# An antibody Fv against a LexA repressor DNA-binding domain-containing protein

The target was a protein annotated as containing a LexA repressor DNA-binding domain, and the sequence used may be only one domain of it. The site lay across helices and loops near both ends of that chain.

Target: MNALDVTLEKITSYFRIHGIYPTVEWLVRNMALKRKTIIDRLKQLKQAGSITLANKFEIIGVASKKPWLCMPIVGVAA

Starting Fv: VH: QVQLKESGPGLVAPSQSLSITCTVSGFSLTGALVNWVRQPPEKGLEWLGMIVVNGNTYYNSALKSRLSITKDNSKSQVFLKMNSLQTDDTARYYCAMRNVRSSSIYWGQGTLVTVSA VL: NIMMTQSPSSLAVSAGEKVTMSCKSSQSLLDSFLNKNFLAWYQQKPGQSPKLLIYWASTRASGVPDRFTGSGSGTDFTLTINSVQTEDLAVYYCHQTWYGSTFGGGTKLEIK

Predicted complex (target, then binder):
């Protein structure tokens, strides 16, 4: 998997557990990458149609032209 | 304590629309994921859809064209609308909620909807 | 869409016996980043709403007796009740939340 696919899977994994999308700050800590690197990946994911961003790079949706998207949360988190 | 209660019409004629309200008490909808699930008499559970914290909705693909889920956070209510009812839509309709910050899931008692001429 | 197949559709056992039931998904439910399977088991007793028993394939929900054990990974999952009690009369559903949400068809457990 390339770097964009890894980042998208982290976003979707977080959503599956929490039912909300991760912040940029959470991704920075969890992936141990520089903030600029995370922001650059989010921009590329948006341009590819894989995610929807609001102001300040807030992730508000996962919407991909590929058929793997929009994963609801049902069940439990710890 | 968290409680969910579904309120619906009971009896609906074929081809009409169904509207059910889920009223949530003891927890704010701004931190909630709410699912709709139905169960025909003597049959299994069928997921209908959900509404997440930011208001995005997701639907069972087989039913998507007939479903609409909305909410009003200030009233602590979640709404299910289903169009073009047929007799095989007869079921008990449940709302189920999870707090995004906990492992608990809460179910309402369900409300029976009968579709009959 | 992810299909969930449960087997058997029903079974009857005496109290104290061990029961095993199967759930299969058409796709893997394993999140490799979290190392978690997005598979849950629900118990529904007659006349009641569903109750969560097991999440992440093998984690018991709060208050669930340890006679209930979930196992499996990927596409094949098992619910085991080591010593069935009379109050375990119910239908048991598996439930995936990997992509969308799908319940299995259920396994009805009867106690003789």
């Amino acid at each position: 998997m390339n770097a964009l696919d890894v980042t998208l899977e982290k976003i979707t994994s977080y959503f599956r557990i929490h039912g909300i999308y991760p912040t940029v700050e959470w991704l920075v800590r969890n992936m141990a990458l520089k903030r600029k690197t995370i922001i650059d990946r989010l921009k590329q994911l948006k341009q590819a149609g894989s995610i929807t961003l609001a102001n300040k790079f807030e992730i508000i949706g996962v919407a991909s032209k590929k058929p793997w998207l929009c994963m609801p949360i049902v069940g439990v988190a710890a | 304590q968290v409680q969910l209660k579904e309120s619906g019409p009971g009896l609906v004629a074929p081809s009409q629309s169904l509207s059910i309200t889920c009223t949530v008490s003891g927890f704010s909808l701004t931190g909630a994921l709410v699912n709709w699930v139905r169960q025909p008499p003597e049959k299994g559970l069928e997921w209908l859809g959900m509404i997440v914290v930011n208001g995005n909705t997701y639907y069972n693909s087989a039913l998507k064209s007939r479903l609409s889920i909305t909410k009003d956070n200030s009233k602590s209510q979640v709404f299910l609308k289903m169009n073009s009812l047929q007799t095989d839509d007869t079921a008990r309709y449940y709302c189920a909620m999870r707090n995004v910050r906990s492992s608990s899931i809460y179910w309402g008692q369900g409300t029976l909807v009968t579709v009959s001429a | 869409n992810i299909m969930m197949t449960q087997s058997p559709s029903s079974l009857a056992v005496s109290a104290g016996e061990k029961v095993t039931m199967s759930c299969k998904s058409s796709q893997s439910l394993l999140d490799s980043f979290l190392n978690k399977n997005f598979l849950a088991w629900y118990q529904q007793k007659p006349g009641q709403s569903p109750k969560l028993l097991i999440y992440w394939a093998s984690t018991r929900a709060s208050g669930v007796p340890d006679r209930f054990t979930g196992s499996g990974s990927g596409t094949d999952f098992t619910l085991t009740i080591n010593s069935v009690q009379t109050e375990d009369l119910a239908v048991y559903y598996c439930h995936q939340t990997w992509y969308g949400s799908t319940f299995g068809g259920g396994t009805k457990l009867e106690i003789k």

Binder residues are marked HC (heavy chain) or LC (light chain) and numbered sequentially along each chain; unmarked residues are the target's. All structures and binding effects were computed, and none was tested experimentally.

## The light-chain loops and framework

Round 1 tried LC Phe38Asp in CDR-L1 of the starting design, which had no reliable pose from which to read contacts. The substitution was predicted to make a poorer binder. The variant's placement was also uncertain, leaving the decline unexplained.

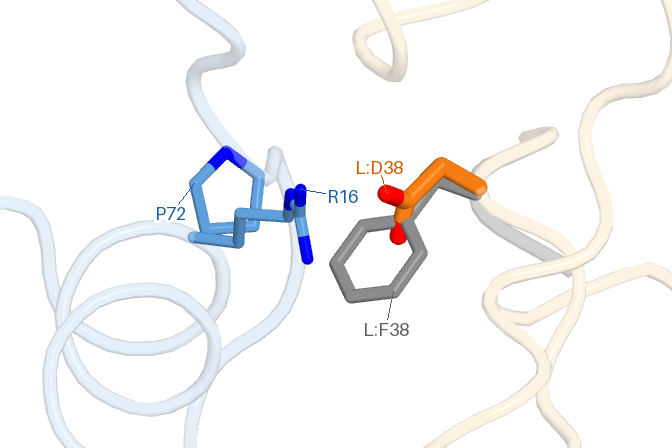
LC Phe38Asp near Arg16 and Pro72, with the old binder laid onto the new pose, the old side chain gray, the new one orange and target residues blue. These views use one predicted model apiece and draw its polar contacts as dashes; some don't hold up in repeat predictions, and the text doesn't count them.

Round 2 tried LC Tyr99Gly in CDR-L3, again from the uncertainly placed start. In silico, affinity improved greatly, and the variant became the running best. A well-defined pose emerged, with LC Gly99 just grazing Arg16 and Trp68. The rigid aromatic ring may have obstructed docking.

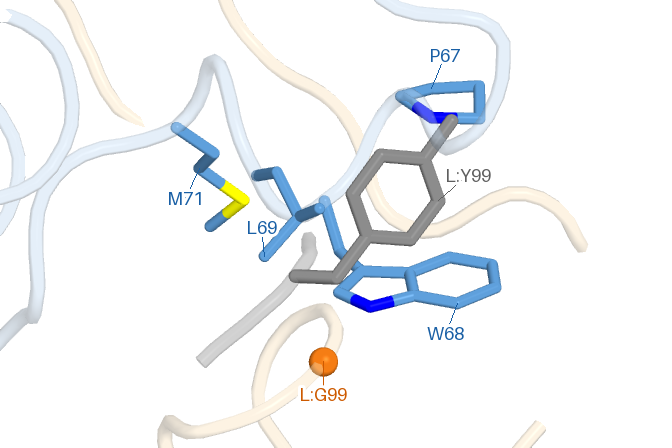
LC Tyr99Gly with Pro67, Trp68, Leu69 and Met71.

Round 3 made LC Tyr55Phe in the framework, where the tyrosine rested against Val76 and Ala77. In simulations, the variant bound about as favorably as the running best and was not kept. The ring still met Val76, suggesting that the hydroxyl added little.

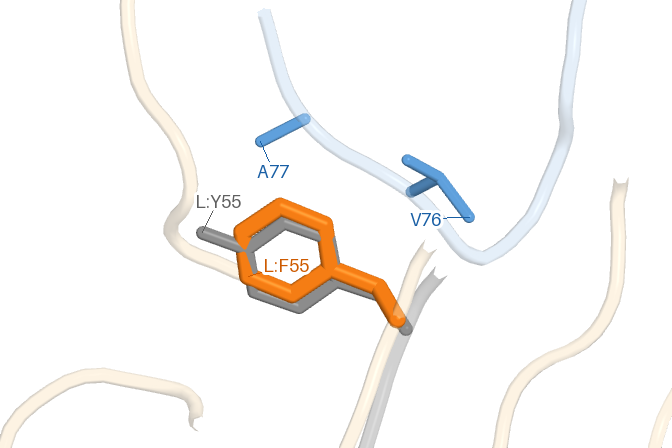
LC Tyr55Phe with Val76 and Ala77.

## Around CDR-H3

Round 4 paired HC Ser103Phe with LC Phe38Asn. The CDR-H3 serine had touched Ala77, and the CDR-L1 phenylalanine Arg16 and Ile73. Predicted affinity worsened. HC Phe103 reached Ile17, His18 and Val76 and made a backbone hydrogen bond with Ala78, but LC Asn38 kept only Ile73, and HC Arg98 lost its bond to the Val76 backbone. These losses may have outweighed the added packing.

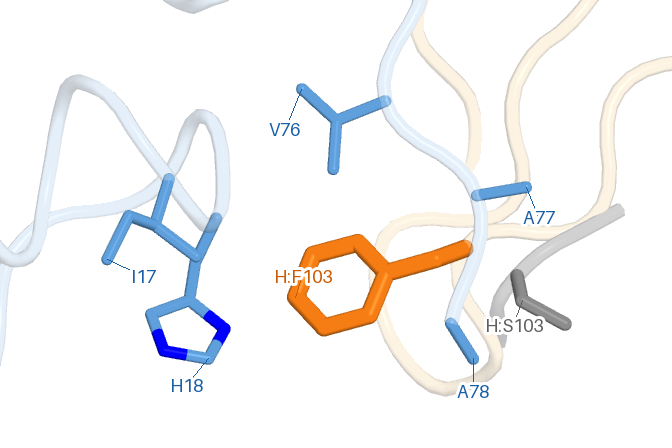
HC Ser103Phe with Ile17, His18, Val76, Ala77 and Ala78.

Round 5 tested HC Arg98Ile, replacing a CDR-H3 arginine that hydrogen-bonded to the backbones of Ile17, Ile73 and Val76. The variant underperformed the running best in modeled binding. The pose shifted, and the isoleucine merely lay against Ile73. Arginine can donate hydrogen bonds to several carbonyls at once, an anchoring role that a hydrocarbon side chain probably could not replace.

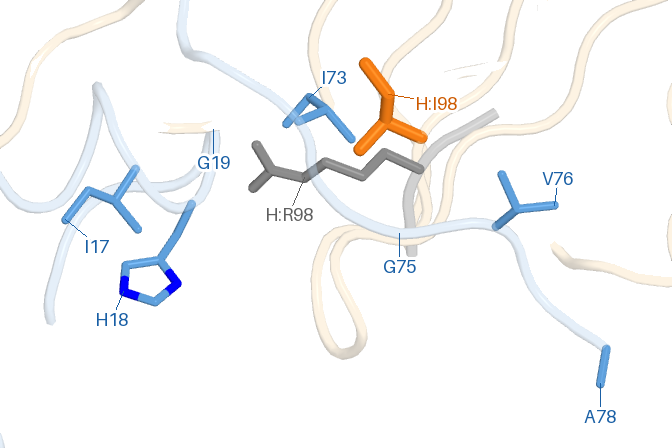
HC Arg98Ile with Ile17, His18, Ile73 and Val76.

## The light-chain CDRs

Round 6 combined LC Asp31Tyr in CDR-L1 with LC Trp56Tyr in CDR-L2. The aspartate had no persistent contact, and the tryptophan only brushed Ala77 and Ala78. Computed affinity was higher, and both substitutions were carried forward. LC Tyr31 hydrogen-bonded to Glu9 and lay along Ser13 and Arg16, while LC Tyr56 met Ile17. Trading an acid for a hydrogen-bond donor plausibly suited Glu9, though either substitution could have driven the gain.

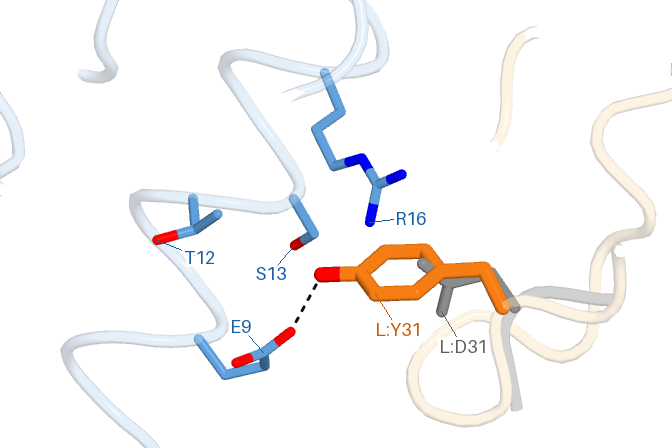
LC Asp31Tyr with Glu9, Thr12, Ser13 and Arg16.

Round 7 tried LC Gly100Phe in CDR-L3, where the glycine shared a backbone hydrogen bond with Trp68. The result was predicted to be an equivalent binder and was set aside. The ring reached Pro67 and LC Trp98 gained contact with Trp68, but the backbone bond and some CDR-H3 packing disappeared, perhaps an even trade.

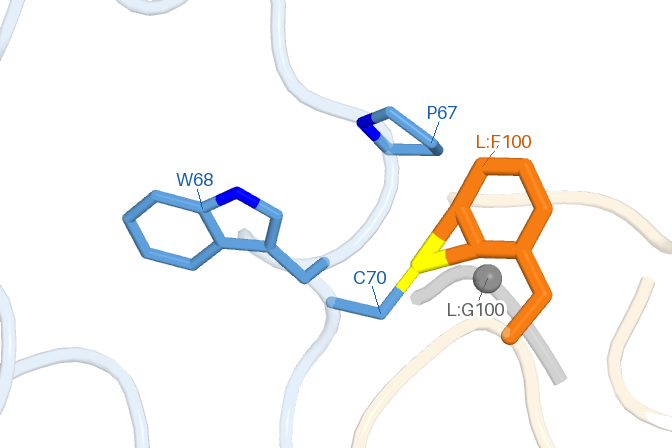
LC Gly100Phe with Pro67, Trp68 and Cys70.

## CDR-H1 and the light-chain loops

Round 8 joined HC Leu33Phe to LC Tyr31Leu. The CDR-H1 leucine had rested on Gly19, while the tyrosine bonded to Glu9 and touched Ser13 and Arg16. In silico, affinity fell sharply. No dependable pose remained, so crowding near Gly19 and loss of the Glu9 bond were both possible causes.

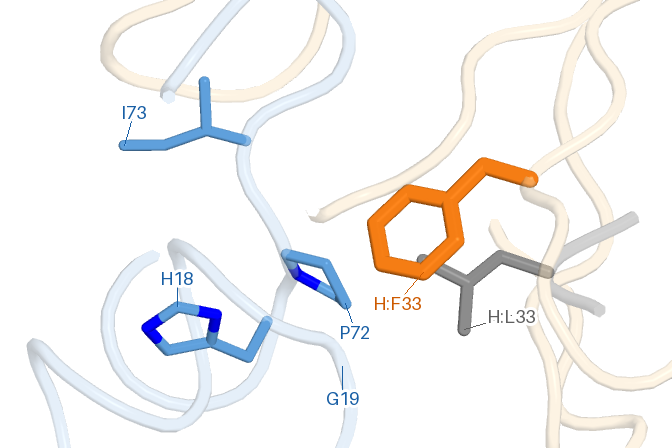
HC Leu33Phe with His18, Gly19, Pro72 and Ile73.

Round 9 made HC Asn35Glu in CDR-H1, where the asparagine had only glancing contact with Met71. The variant bound far less favorably in simulations, and its pose became uncertain. A carboxylate may have been costly to bury beside this nonpolar stretch of the target.

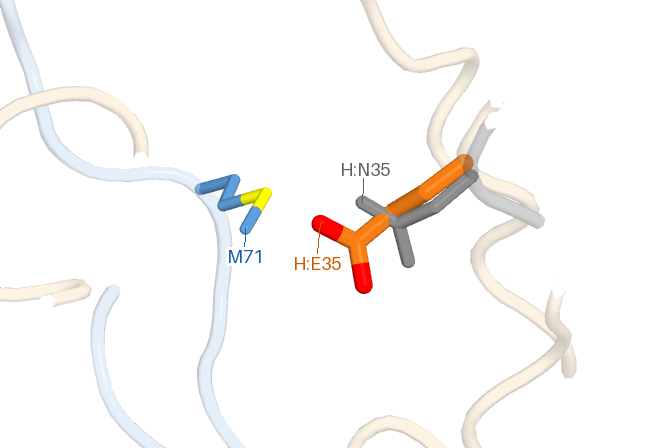
HC Asn35Glu near Met71, with the variant laid onto the earlier design's pose.

Round 10 tried LC Gly99Lys, replacing the glycine that grazed Arg16 and Trp68. Predicted affinity improved, giving a new running best. The lysine packed against Trp68 and the pose shifted, letting HC Tyr58 bond to the Cys70 backbone and meet Pro72. Size alone therefore seemed not to explain the original tyrosine's result: a flexible chain may have fitted where a rigid ring did not.

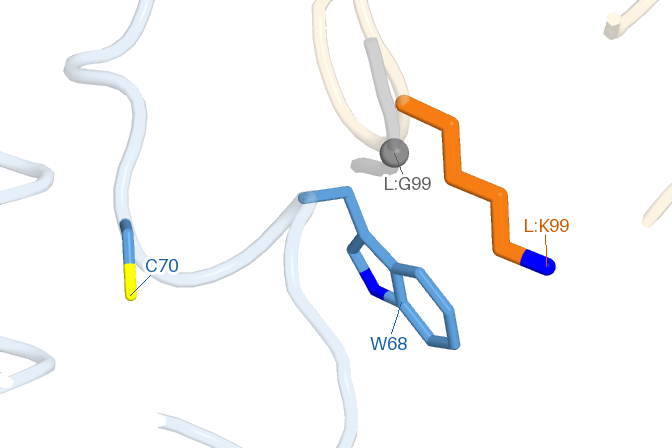
LC Gly99Lys with Trp68 and Cys70.

## Across both chains

Round 11 combined HC Val100Ala, LC Leu34Tyr, LC Tyr55Val and LC Tyr56Phe. HC Val100 had touched Ile20, LC Leu34 Ser13 and Ile17, and LC Tyr55 Val76 and Ala78; LC Tyr56 had skimmed Ile17 and the target's tail. In modeled binding, the variant fell far short of the running best. LC Tyr34 gained a hydrogen bond to Ser13, but HC Ala100 lost Ile20, and LC Val55 and LC Phe56 held no lasting contact. Lost packing was a likely cause, although no single substitution could be blamed.

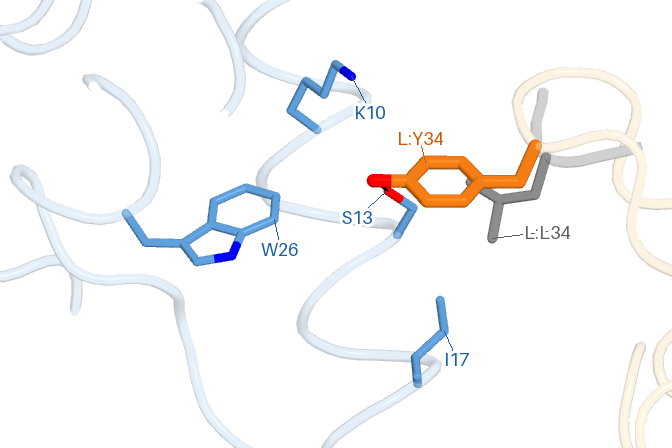
LC Leu34Tyr with Lys10, Ser13, Ile17 and Trp26.

Round 12 brought together HC Asn35Phe, HC Asn99Asp, HC Ser103Phe and LC Phe38Asn. HC Asn35 had grazed Val74, HC Ser103 had brushed Val76 and Ala77, and LC Phe38 had covered Arg16 and Ile73; HC Asn99 had no regular partner. Computed affinity was higher, and the whole set entered the running best.

HC Phe35 packed against Val74, HC Phe103 spanned Ile17, His18 and Val76 through Ala78, and LC Asn38 hydrogen-bonded to Arg16. HC Asp99 stayed out of steady contact. The pair from round 4 was thus part of a predicted gain here, suggesting that its effect depended on the surrounding substitutions.

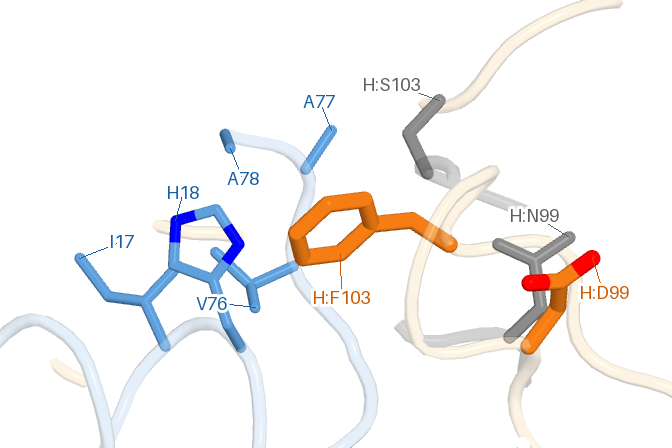
HC Ser103Phe and HC Asn99Asp with Ile17, His18, Val76, Ala77 and Ala78.

## CDR-L3, CDR-L1 and the heavy-chain loops

Round 13 tested LC Trp98Leu in CDR-L3, where the indole lay against Arg16, Trp68 and Leu69. The substitution was predicted to make a much poorer binder. The leucine gave up that packing, making only a backbone hydrogen bond to Arg16, and LC Tyr31 lost Glu9. The broad ring had probably bridged these target segments and helped position CDR-L1.

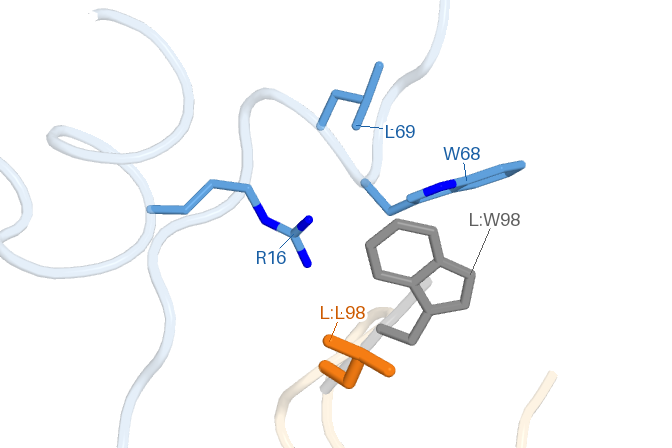
LC Trp98Leu with Arg16, Trp68 and Leu69.

Round 14 made LC Tyr31Phe, removing the hydroxyl from a residue that bonded to Glu9 and touched Ser13 and Leu69. In silico, affinity declined steeply. The ring now lay against Ser13, Arg16, Ile17 and Ile73, and LC Phe33 lost Met1 and Glu9. Unlike the hydroxyl removed in round 3, this one had a hydrogen-bond partner and apparently held its loop in register.

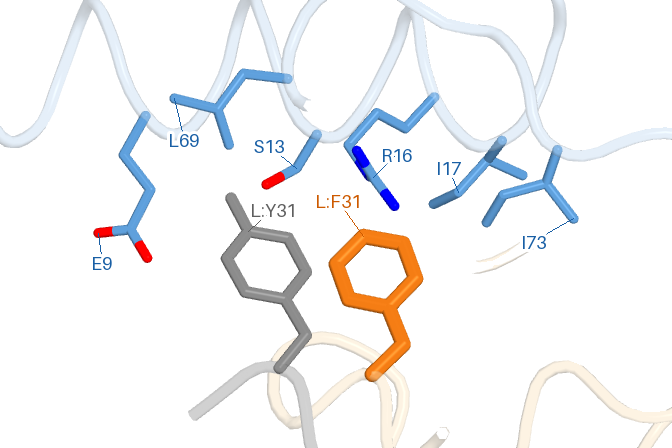
LC Tyr31Phe with Glu9, Ser13, Arg16, Ile17, Leu69 and Ile73.

Round 15 combined the reversions HC Phe35Asn and LC Asn38Phe with HC Val52Asp and HC Val53Ile in CDR-H2. HC Phe35 had met Val74, LC Asn38 had bonded to Arg16, and the valines had touched Pro72 and Ile20, respectively. In simulations, the variant bound far less favorably. HC Ile53 kept Ile20, but HC Asn35 lost Val74, HC Asp52 left Pro72 and only brushed Phe15, and LC Phe38 met Arg16 without a hydrogen bond. Polar groups facing a nonpolar surface may have contributed, though their effects were not isolated.

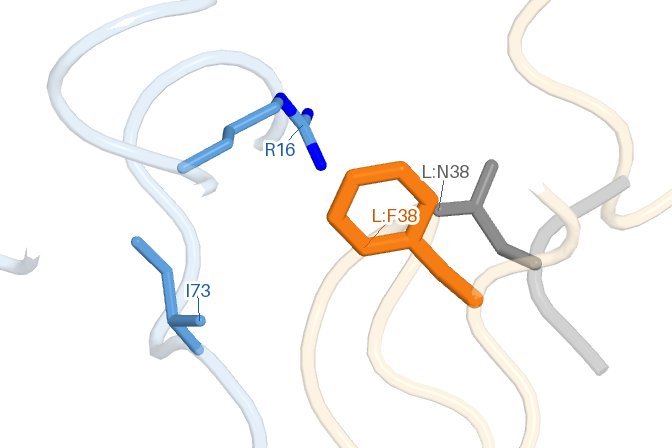
LC Asn38Phe with Arg16 and Ile73.

## The whole interface

The best design overall came from round 12, with a confidently modeled interface and far better predicted binding than the start. It carried HC Asn35Phe, HC Asn99Asp and HC Ser103Phe, together with LC Asp31Tyr, LC Phe38Asn, LC Trp56Tyr and LC Tyr99Lys.

Final Fv: VH: QVQLKESGPGLVAPSQSLSITCTVSGFSLTGALVFWVRQPPEKGLEWLGMIVVNGNTYYNSALKSRLSITKDNSKSQVFLKMNSLQTDDTARYYCAMRDVRSFSIYWGQGTLVTVSA VL: NIMMTQSPSSLAVSAGEKVTMSCKSSQSLLYSFLNKNNLAWYQQKPGQSPKLLIYYASTRASGVPDRFTGSGSGTDFTLTINSVQTEDLAVYYCHQTWKGSTFGGGTKLEIK

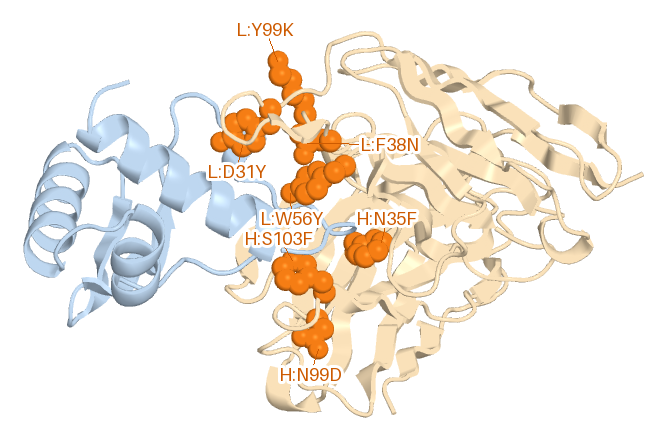
The final complex, with the target pale blue, the binder pale orange and side chains that differ from the start as orange spheres.

The predictions favored nonpolar packing combined with well-placed hydrogen bonds. The clearest preferences were for tyrosine at LC 31 to bond with Glu9, tryptophan at LC 98 to span Arg16, Trp68 and Leu69, arginine at HC 98 to grip the target backbone, and flexible lysine at LC 99 beside Trp68. Phenylalanines at HC 35 and HC 103, covering Val74 and the tail, and asparagine at LC 38, bonding to Arg16, were favored only as part of a set. Either ring tested at LC 55 appeared to suit Val76.

The models argued against an acid at HC 35, tyrosine at LC 99, and replacing the hydrogen-bond donors at HC 98 or LC 31 with hydrocarbons. Added contacts alone did not ensure better predicted binding when existing anchors were lost.